# Mutating a minibinder against a Spirochaetaceae histidine kinase

The target is a histidine kinase from a Spirochaetaceae bacterium, possibly a single domain of it.

Target sequence: MTEQRKNEFLSLSLAHAGELAYAEEAAGSYELLGHLNRFFRYVTHQADRVILKDEIRACQAYVSIQQISSPFSLTVDFEPTDETEEALVSRFAVIDVLDEYIESSSGMQPAGLALTLRLRREGPTVQCELYAQGKATPETVRALA

Starting minibinder: SEHLEYDEDGDIVFTEEGKKALSKFFPDFDDEDWEKFGAFLQNVKENEPEDFEIFLDLLESLQ

Co-folded model of the target and the binder:
Amino acid sequence: MTEQRKNEFLSLSLAHAGELAYAEEAAGSYELLGHLNRFFRYVTHQADRVILKDEIRACQAYVSIQQISSPFSLTVDFEPTDETEEALVSRFAVIDVLDEYIESSSGMQPAGLALTLRLRREGPTVQCELYAQGKATPETVRALA
Amino acid sequence: SEHLEYDEDGDIVFTEEGKKALSKFFPDFDDEDWEKFGAFLQNVKENEPEDFEIFLDLLESLQ
């Protein structure tokens, strides 16, 4: 994510927490703030390289925020393998795959998005594959290492 | 607001009351995290003032 995109995502998420509270949806507001804690700390951390397990936890916070904030349905099924979870990757490498797809697709998916994110080792690299539900061919393939 | 104040440079600083009100959501924030969050809120106030006011209303509702 670019610095501009990070600021935009965080700003909109803060405003949405306030909107939920104004609408007397306190449980939703509190849940959103909880995910923002995890994601804000991840975004503001200065490490360039991270353990893939930590990147996936940040992806889960990102998805939870999108699920609460978005008017359409979003599900993401993460298919990790034990052999990849300790891999070092660039911070935001997986989040960027998700954010780029969701942002490019949100205006065109009125029923919502159901995605599968698969991580697997390919020799010295980890491959990230993003699948739309019911498709055998990935929408995105990206080498993370 | 009892939750935010402004330093001599006009930058947002969380009061102890503000930190306490938010601490159940951000239990692991250290001083650097609070400073980063205050700086982020200052940027929102300058660039997205409507979003800032909505969040400020949320913050005031936390009691």

Every structure and binding outcome here comes from prediction, and none has been measured.

1. The first variant puts arginine in place of Asp51, in the binder's third helix. It is a better predicted binder than the starting design and becomes the current lead. The aspartate hydrogen-bonds to target Ser11 and rests against Ala15. Arginine keeps both contacts, lays its long side chain along Ser11 and Leu12, and forms a salt bridge with target Glu8. The added reach and positive charge probably both help. Nearby, binder Val44 now meets Ser11, while binder Glu48 sits close to the like charge of Glu8.

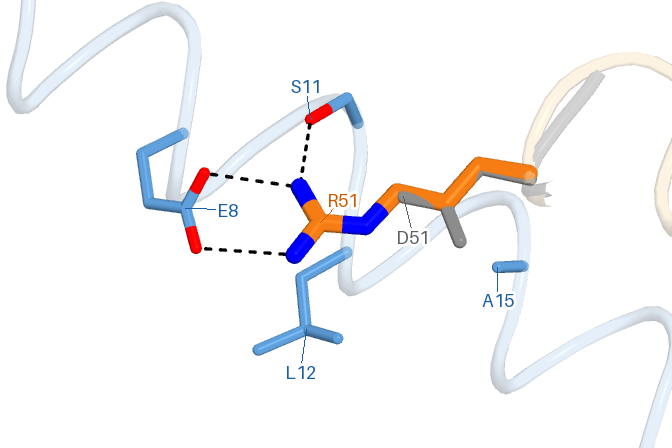
Arginine in place of Asp51, with the old side chain in gray, the new one in orange, and target Glu8, Ser11, Leu12 and Ala15 in blue. Throughout, dashed lines are the polar contacts of just the one model drawn; only those that persist from model to model count as bonds in the text.

2. Three loop mutations come together: serine in place of Asp28, alanine in place of Glu48 and tyrosine in place of Leu62. The calculation strongly disfavors this variant, and the lead is unchanged. In the lead, Asp28 hydrogen-bonds to target Asn37 and forms a salt bridge with Arg41, Glu48 lies near target Glu8, and Leu62 only grazes target Tyr30. The variant cannot be placed reliably on the target, so its contacts are unknown. Serine cannot make the salt bridge, which may matter, but no single mutation can be blamed.

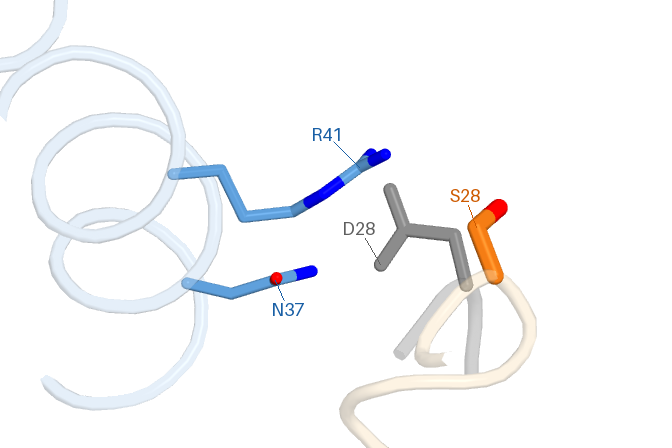
Serine in place of Asp28, overlaid on the earlier design's pose, with target Asn37 and Arg41.

3. Next come histidine in place of Lys24, alanine in place of Pro27 and histidine in place of Leu58. The result is a much poorer predicted binder and is set aside. Position 24 skims target Tyr30 with either side chain, and position 27 gives up only a faint contact with target Asn37. The larger change is in the third helix, where Leu58 lies against target Ala17, Gly18 and Leu33. Histidine keeps only Gly18 and reaches Ala21 instead, and binder Phe26 also loses Leu33. A polar ring plausibly suits this nonpolar patch poorly, though the other mutations may contribute.

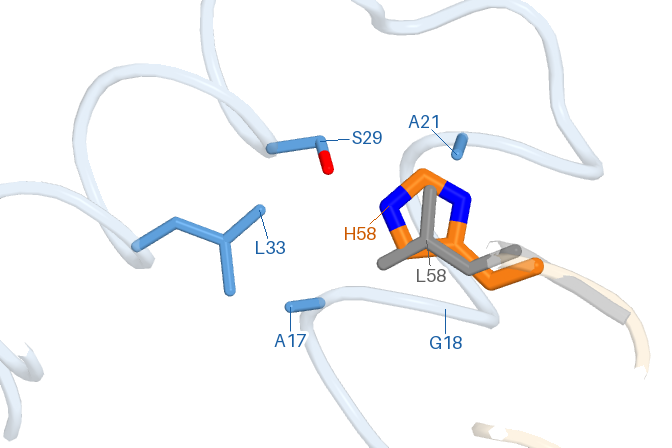
Histidine in place of Leu58, with target Ala17, Gly18, Ala21, Ser29 and Leu33.

4. Aspartate in place of Phe29, in the loop before the binder's second helix, is expected to reduce affinity sharply, and the lead stays. The phenylalanine sits against target Phe40 and Arg41, whereas the variant yields no trustworthy binding arrangement. An acid beside an arginine might look attractive, but aspartate cannot supply a ring's broad nonpolar surface. Since this is the only mutation, that packing appears to be important.

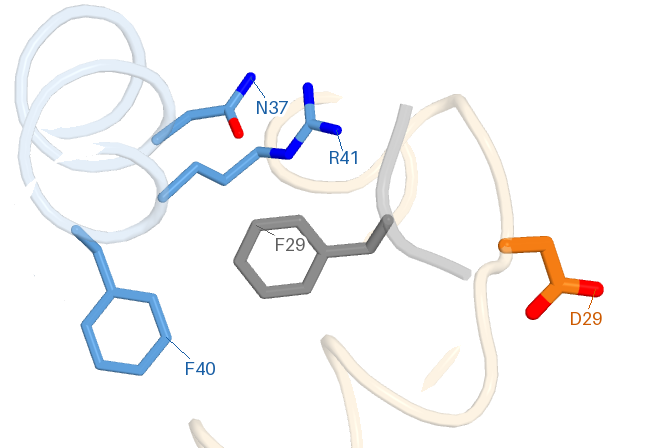
Aspartate in place of Phe29, overlaid on the earlier design's pose, with target Asn37, Phe40 and Arg41.

5. With leucine in place of Asp28 and aspartate in place of Glu48, the design is inferior by the score and is not kept. Leucine still leans on target Arg41 but cannot make the salt bridge to it or the side-chain hydrogen bond to Asn37. The shorter acid at 48 no longer sits close to target Glu8 and has no lasting contact. The polar interactions lost at 28 are the likelier cause, although the two mutations are not tested apart.

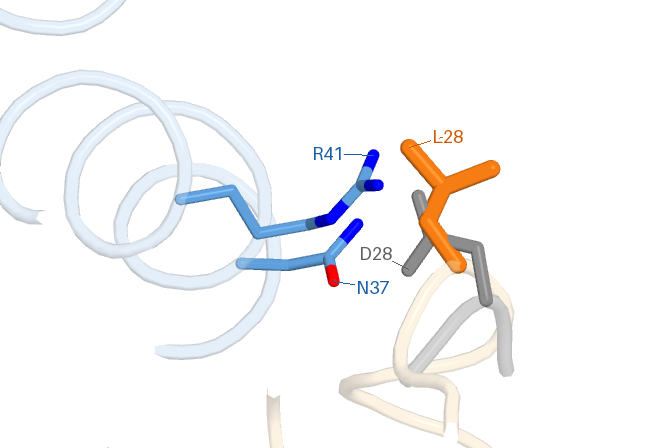
Leucine in place of Asp28, with target Asn37 and Arg41.

6. Methionine in place of Leu41, in the binder's second helix, leaves predicted binding essentially unchanged, so the lead keeps its leucine. Both side chains only brush target Leu14. Exchanging nonpolar residues of similar size at such a marginal contact gives the interface little to gain or lose.

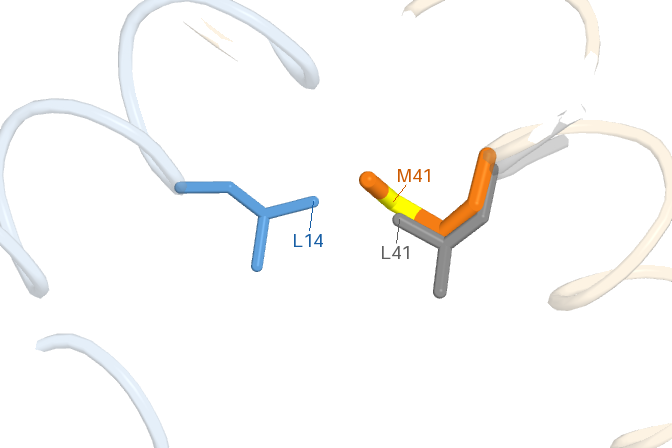
Methionine in place of Leu41, with target Leu14.

7. This variant carries lysine in place of His3 and glutamine in place of Glu48. It is favored by the calculation and takes over as the current lead. Position 3 has no consistent contact with the target before or after. At loop position 48, glutamine keeps the length of glutamate but drops the negative charge beside target Glu8, and it lightly touches Ser11. Relief of that repulsion is a reasonable explanation, though an indirect effect of the lysine cannot be excluded.

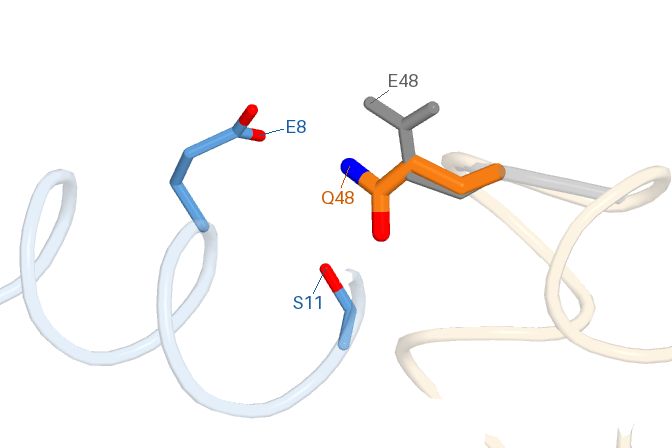
Glutamine in place of Glu48, with target Glu8 and Ser11.

8. Lysine in place of Tyr6, proline in place of Lys24 and asparagine in place of Lys36 are introduced together. They are expected to enhance affinity, and all three pass into the new lead. Positions 6 and 24 hold no stable contact with the target in either design. In the second helix, Asn36 preserves the lysine's packing against target Phe40 and Thr44, but exchanges a hydrogen bond to the Thr44 backbone for one to His45. Binder Glu32 also comes to rest on His45, and binder Asp33 hydrogen-bonds to it. These contacts may account for the gain, but it belongs to the three mutations as a group.

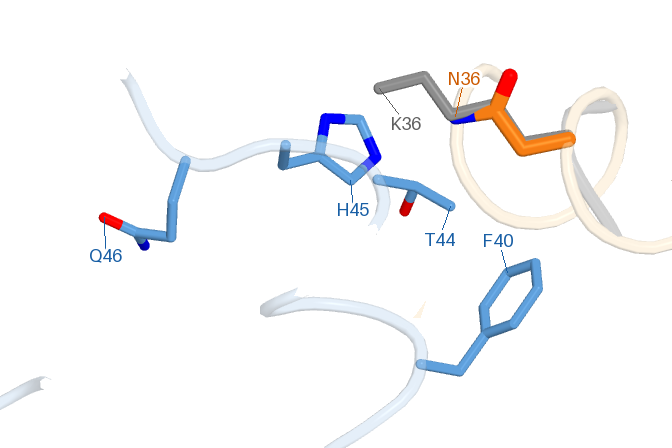
Asparagine in place of Lys36, with target Phe40, Thr44, His45 and Gln46.

9. Tyrosine in place of Leu58 is far inferior by the score, and leucine is retained. The tyrosine still contacts target Gly18 and Leu33, but leaves Ala17 and extends to Ala21, as histidine does in variant 3. Glycine and alanine offer little side chain of their own, so the binder's helix probably approaches closely here, leaving limited room for a rigid ring.

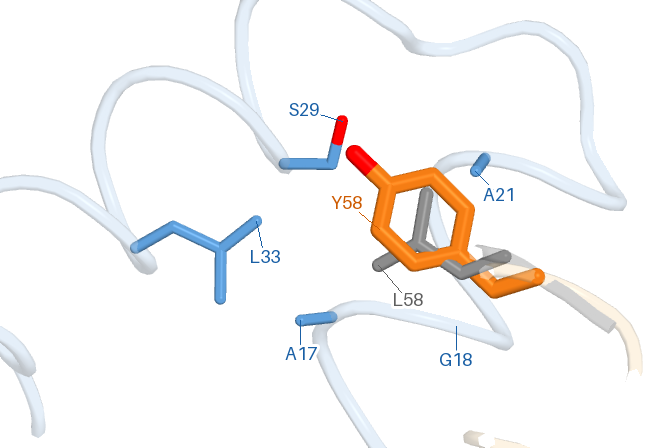
Tyrosine in place of Leu58, with target Ala17, Gly18, Ala21, Ser29 and Leu33.

10. Threonine in place of Asn36, paired with isoleucine in place of Phe55, gives a better predicted binder, which becomes the current lead. Thr36 stays against target Phe40 and Thr44 without the hydrogen bond to His45, so that bond seems dispensable. In the third helix, Phe55 packs only against target Leu14, while the smaller, branched isoleucine meets Ser11, Leu14 and Ala15.

Contacts shift elsewhere too. Binder Pro27 and Asp28 settle against target Asn37, and Asp28 gains a backbone hydrogen bond to it while losing its salt bridge to Arg41. Binder Phe25 loses its backbone hydrogen bond to Asn37, and Phe26 loses contact with target Leu33. A closer fit at 55 may drive the improvement, but neither mutation is tested alone.

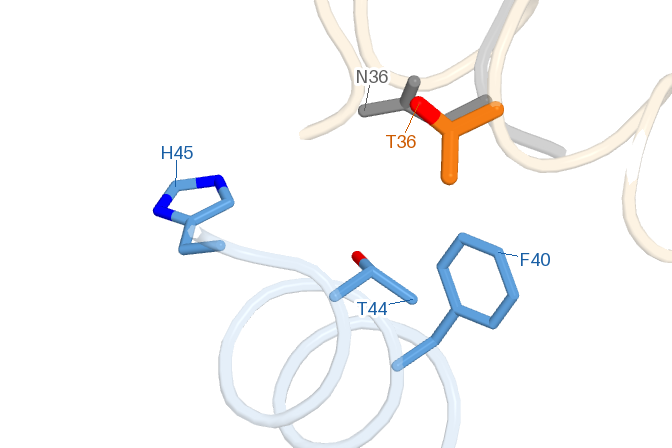
Threonine in place of Asn36, with target Phe40, Thr44 and His45.

11. The calculation heavily disfavors tyrosine in place of Arg51, and the arginine stays. Tyrosine covers the same target residues, Ser11, Leu12 and Ala15, but makes neither the salt bridge to Glu8 nor the hydrogen bond to Ser11. More distant contacts also go: binder Phe25 leaves target Leu33, and Pro27 and the Asp28 backbone lose their hold on Asn37. Read alongside variant 1, this suggests that position 51 needs its polar partners as well as packing.

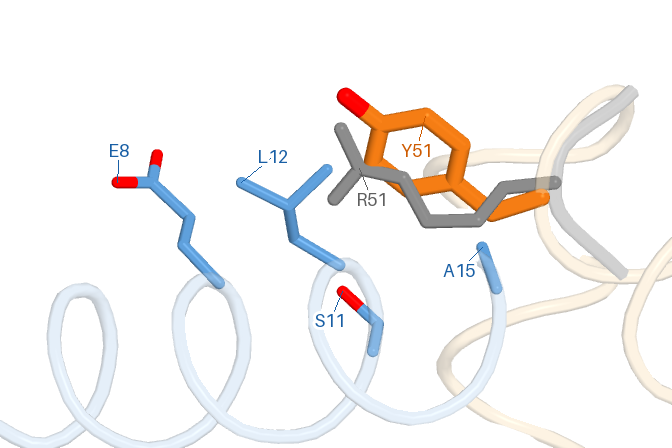
Tyrosine in place of Arg51, with target Glu8, Ser11, Leu12 and Ala15.

12. Tyrosine in place of Phe25 and proline in place of Leu62 make a much poorer predicted binder, and neither is adopted. At 25, in the first helix, both rings lie against target Tyr30 and Leu33. Near the binder's C-terminus, Leu62 packs against Leu33 in the current lead, and proline loses that contact, although binder Leu58 picks one up. The missing leucine, proline's backbone restriction or an awkwardly placed hydroxyl could each contribute, and the contacts do not explain so large a drop.

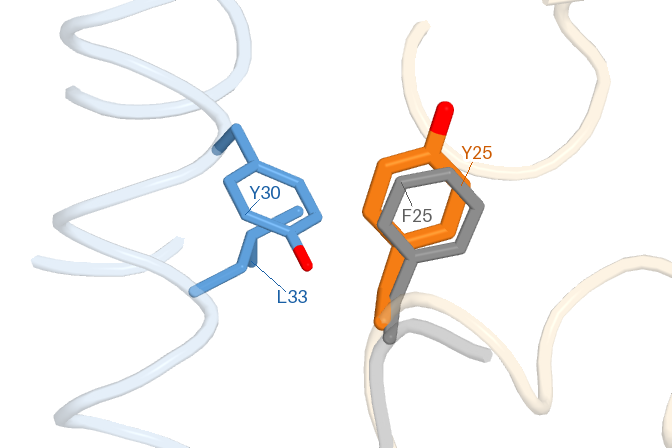
Tyrosine in place of Phe25, with target Tyr30 and Leu33.

13. Here the mutations are threonine in place of Pro27 and tyrosine in place of Val44. Predicted affinity falls steeply, so the lead stands. Pro27 normally rests on target Asn37, and Val44, in the second helix, on target Ser11. No dependable complex emerges for the variant. Tyrosine may be too bulky for the valine's space, or removing proline may loosen the loop, and the pair cannot distinguish these possibilities.

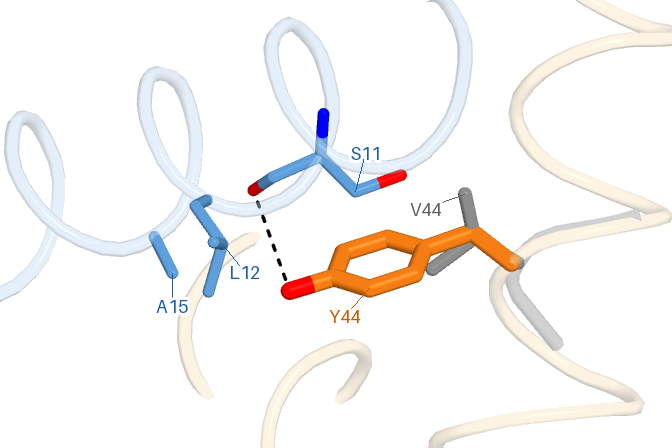
Tyrosine in place of Val44, with target Ser11, Leu12 and Ala15.

14. Phenylalanine in place of Leu58 is strongly disfavored by the calculation and is dropped. It keeps the leucine's contacts with target Ala17 and Gly18 and adds Ala21 and Leu33. Binder Phe26 regains Leu33, but binder Ile54 loses Gly18. Touching more residues evidently need not mean fitting better. Histidine, tyrosine and phenylalanine all fare badly here, and phenylalanine is nonpolar, so ring size and shape seem a likelier problem than polarity.

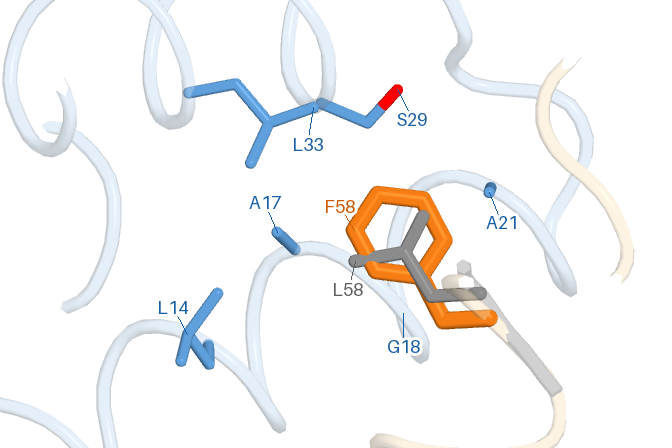
Phenylalanine in place of Leu58, with target Leu14, Ala17, Gly18, Ala21, Ser29 and Leu33.

15. Arginine in place of Phe29, together with valine in place of Phe37, is expected to reduce affinity greatly, and the lead keeps both rings. Binder Phe29 lies against target Asn37, Phe40 and Arg41, and binder Phe37 against target Leu14 and Phe40. The variant's position on the target is too uncertain to give contacts. It removes two aromatic partners of target Phe40 and could bring a positive charge near Arg41, any of which might be costly.

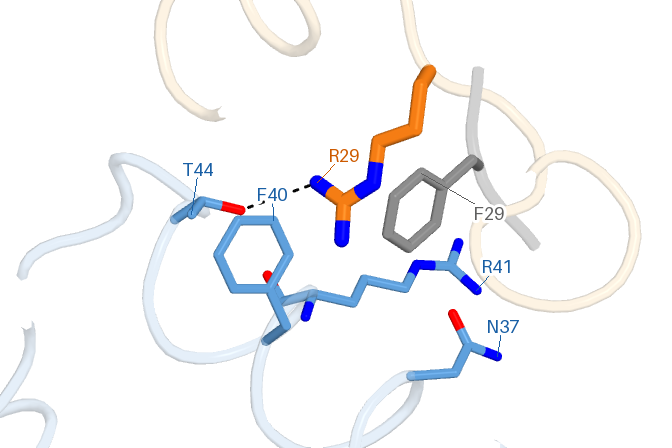
Arginine in place of Phe29, with target Asn37, Phe40, Arg41 and Thr44.

16. This variant combines threonine in place of Phe29, glutamate in place of Asp30 and serine in place of Asp33. It is markedly inferior by the score and is not carried forward. In the lead, all three residues meet target Arg41: Phe29 through packing, Asp30 only glancingly, and Asp33 through packing and a salt bridge. Again no reliable complex is predicted. Losing the salt bridge may hurt, but the result also fits variants 4 and 15, in which Phe29 is likewise removed.

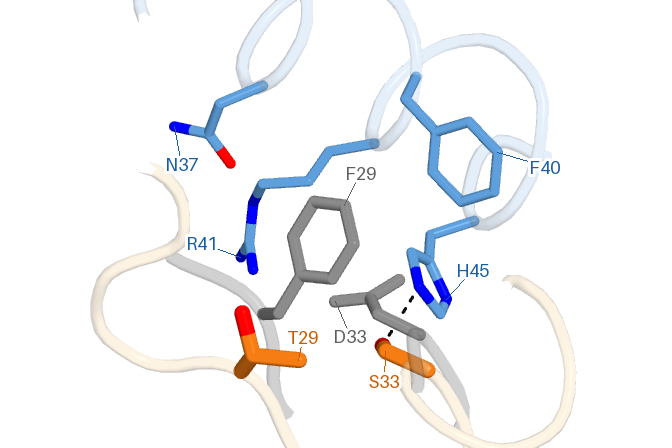
Threonine in place of Phe29 and serine in place of Asp33, with target Asn37, Phe40, Arg41 and His45.

The best design overall is variant 10, a far better predicted binder than the starting design, with a confidently modelled interface. It differs from the start at Lys3, Lys6, Pro24, Thr36, Gln48, Arg51 and Ile55.

Final minibinder: SEKLEKDEDGDIVFTEEGKKALSPFFPDFDDEDWETFGAFLQNVKENQPERFEIILDLLESLQ

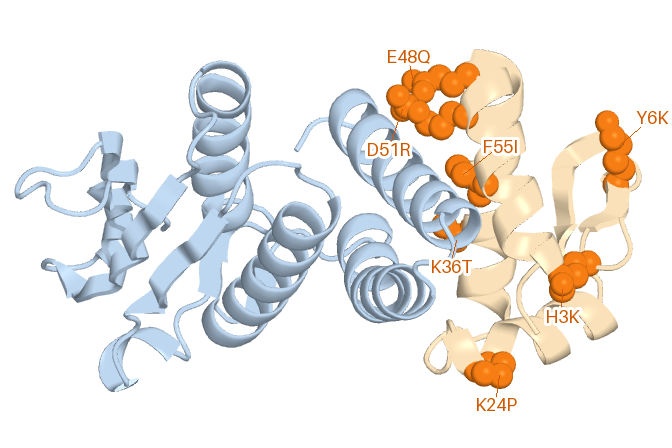
The whole final complex, with the target in pale blue, the binder in pale orange and the side chains that differ from the start as orange spheres.

Against this target, the predictions favor a nonpolar center with matched polar residues around it. Binder Phe29, Phe37 and Phe40 gather around the target's own Phe40, and the latter two also cover target Leu14. Phe29 has the clearest support, since every replacement tried is strongly disfavored. Along the target's Ser11 to Gly18 stretch, the preferred design uses compact aliphatic side chains: Val44, Ile54, Ile55 and Leu58. Binder Phe25 and Leu62 cover target Leu33, and Thr36 rests against target Phe40 and Thr44.

Near target Glu8, the predictions favor arginine at 51, which forms a salt bridge to it and a hydrogen bond to Ser11, and a neutral glutamine at 48, which hydrogen-bonds to Glu8 in the final model. Near target Asn37 and Arg41, they favor keeping Asp28 for hydrogen bonding and Asp33 for a salt bridge, though these positions are only changed alongside others. They argue against rings at 58, tyrosine at 51 and polar or charged residues at 29, and more tentatively against bulk at 44 or glutamate at 48.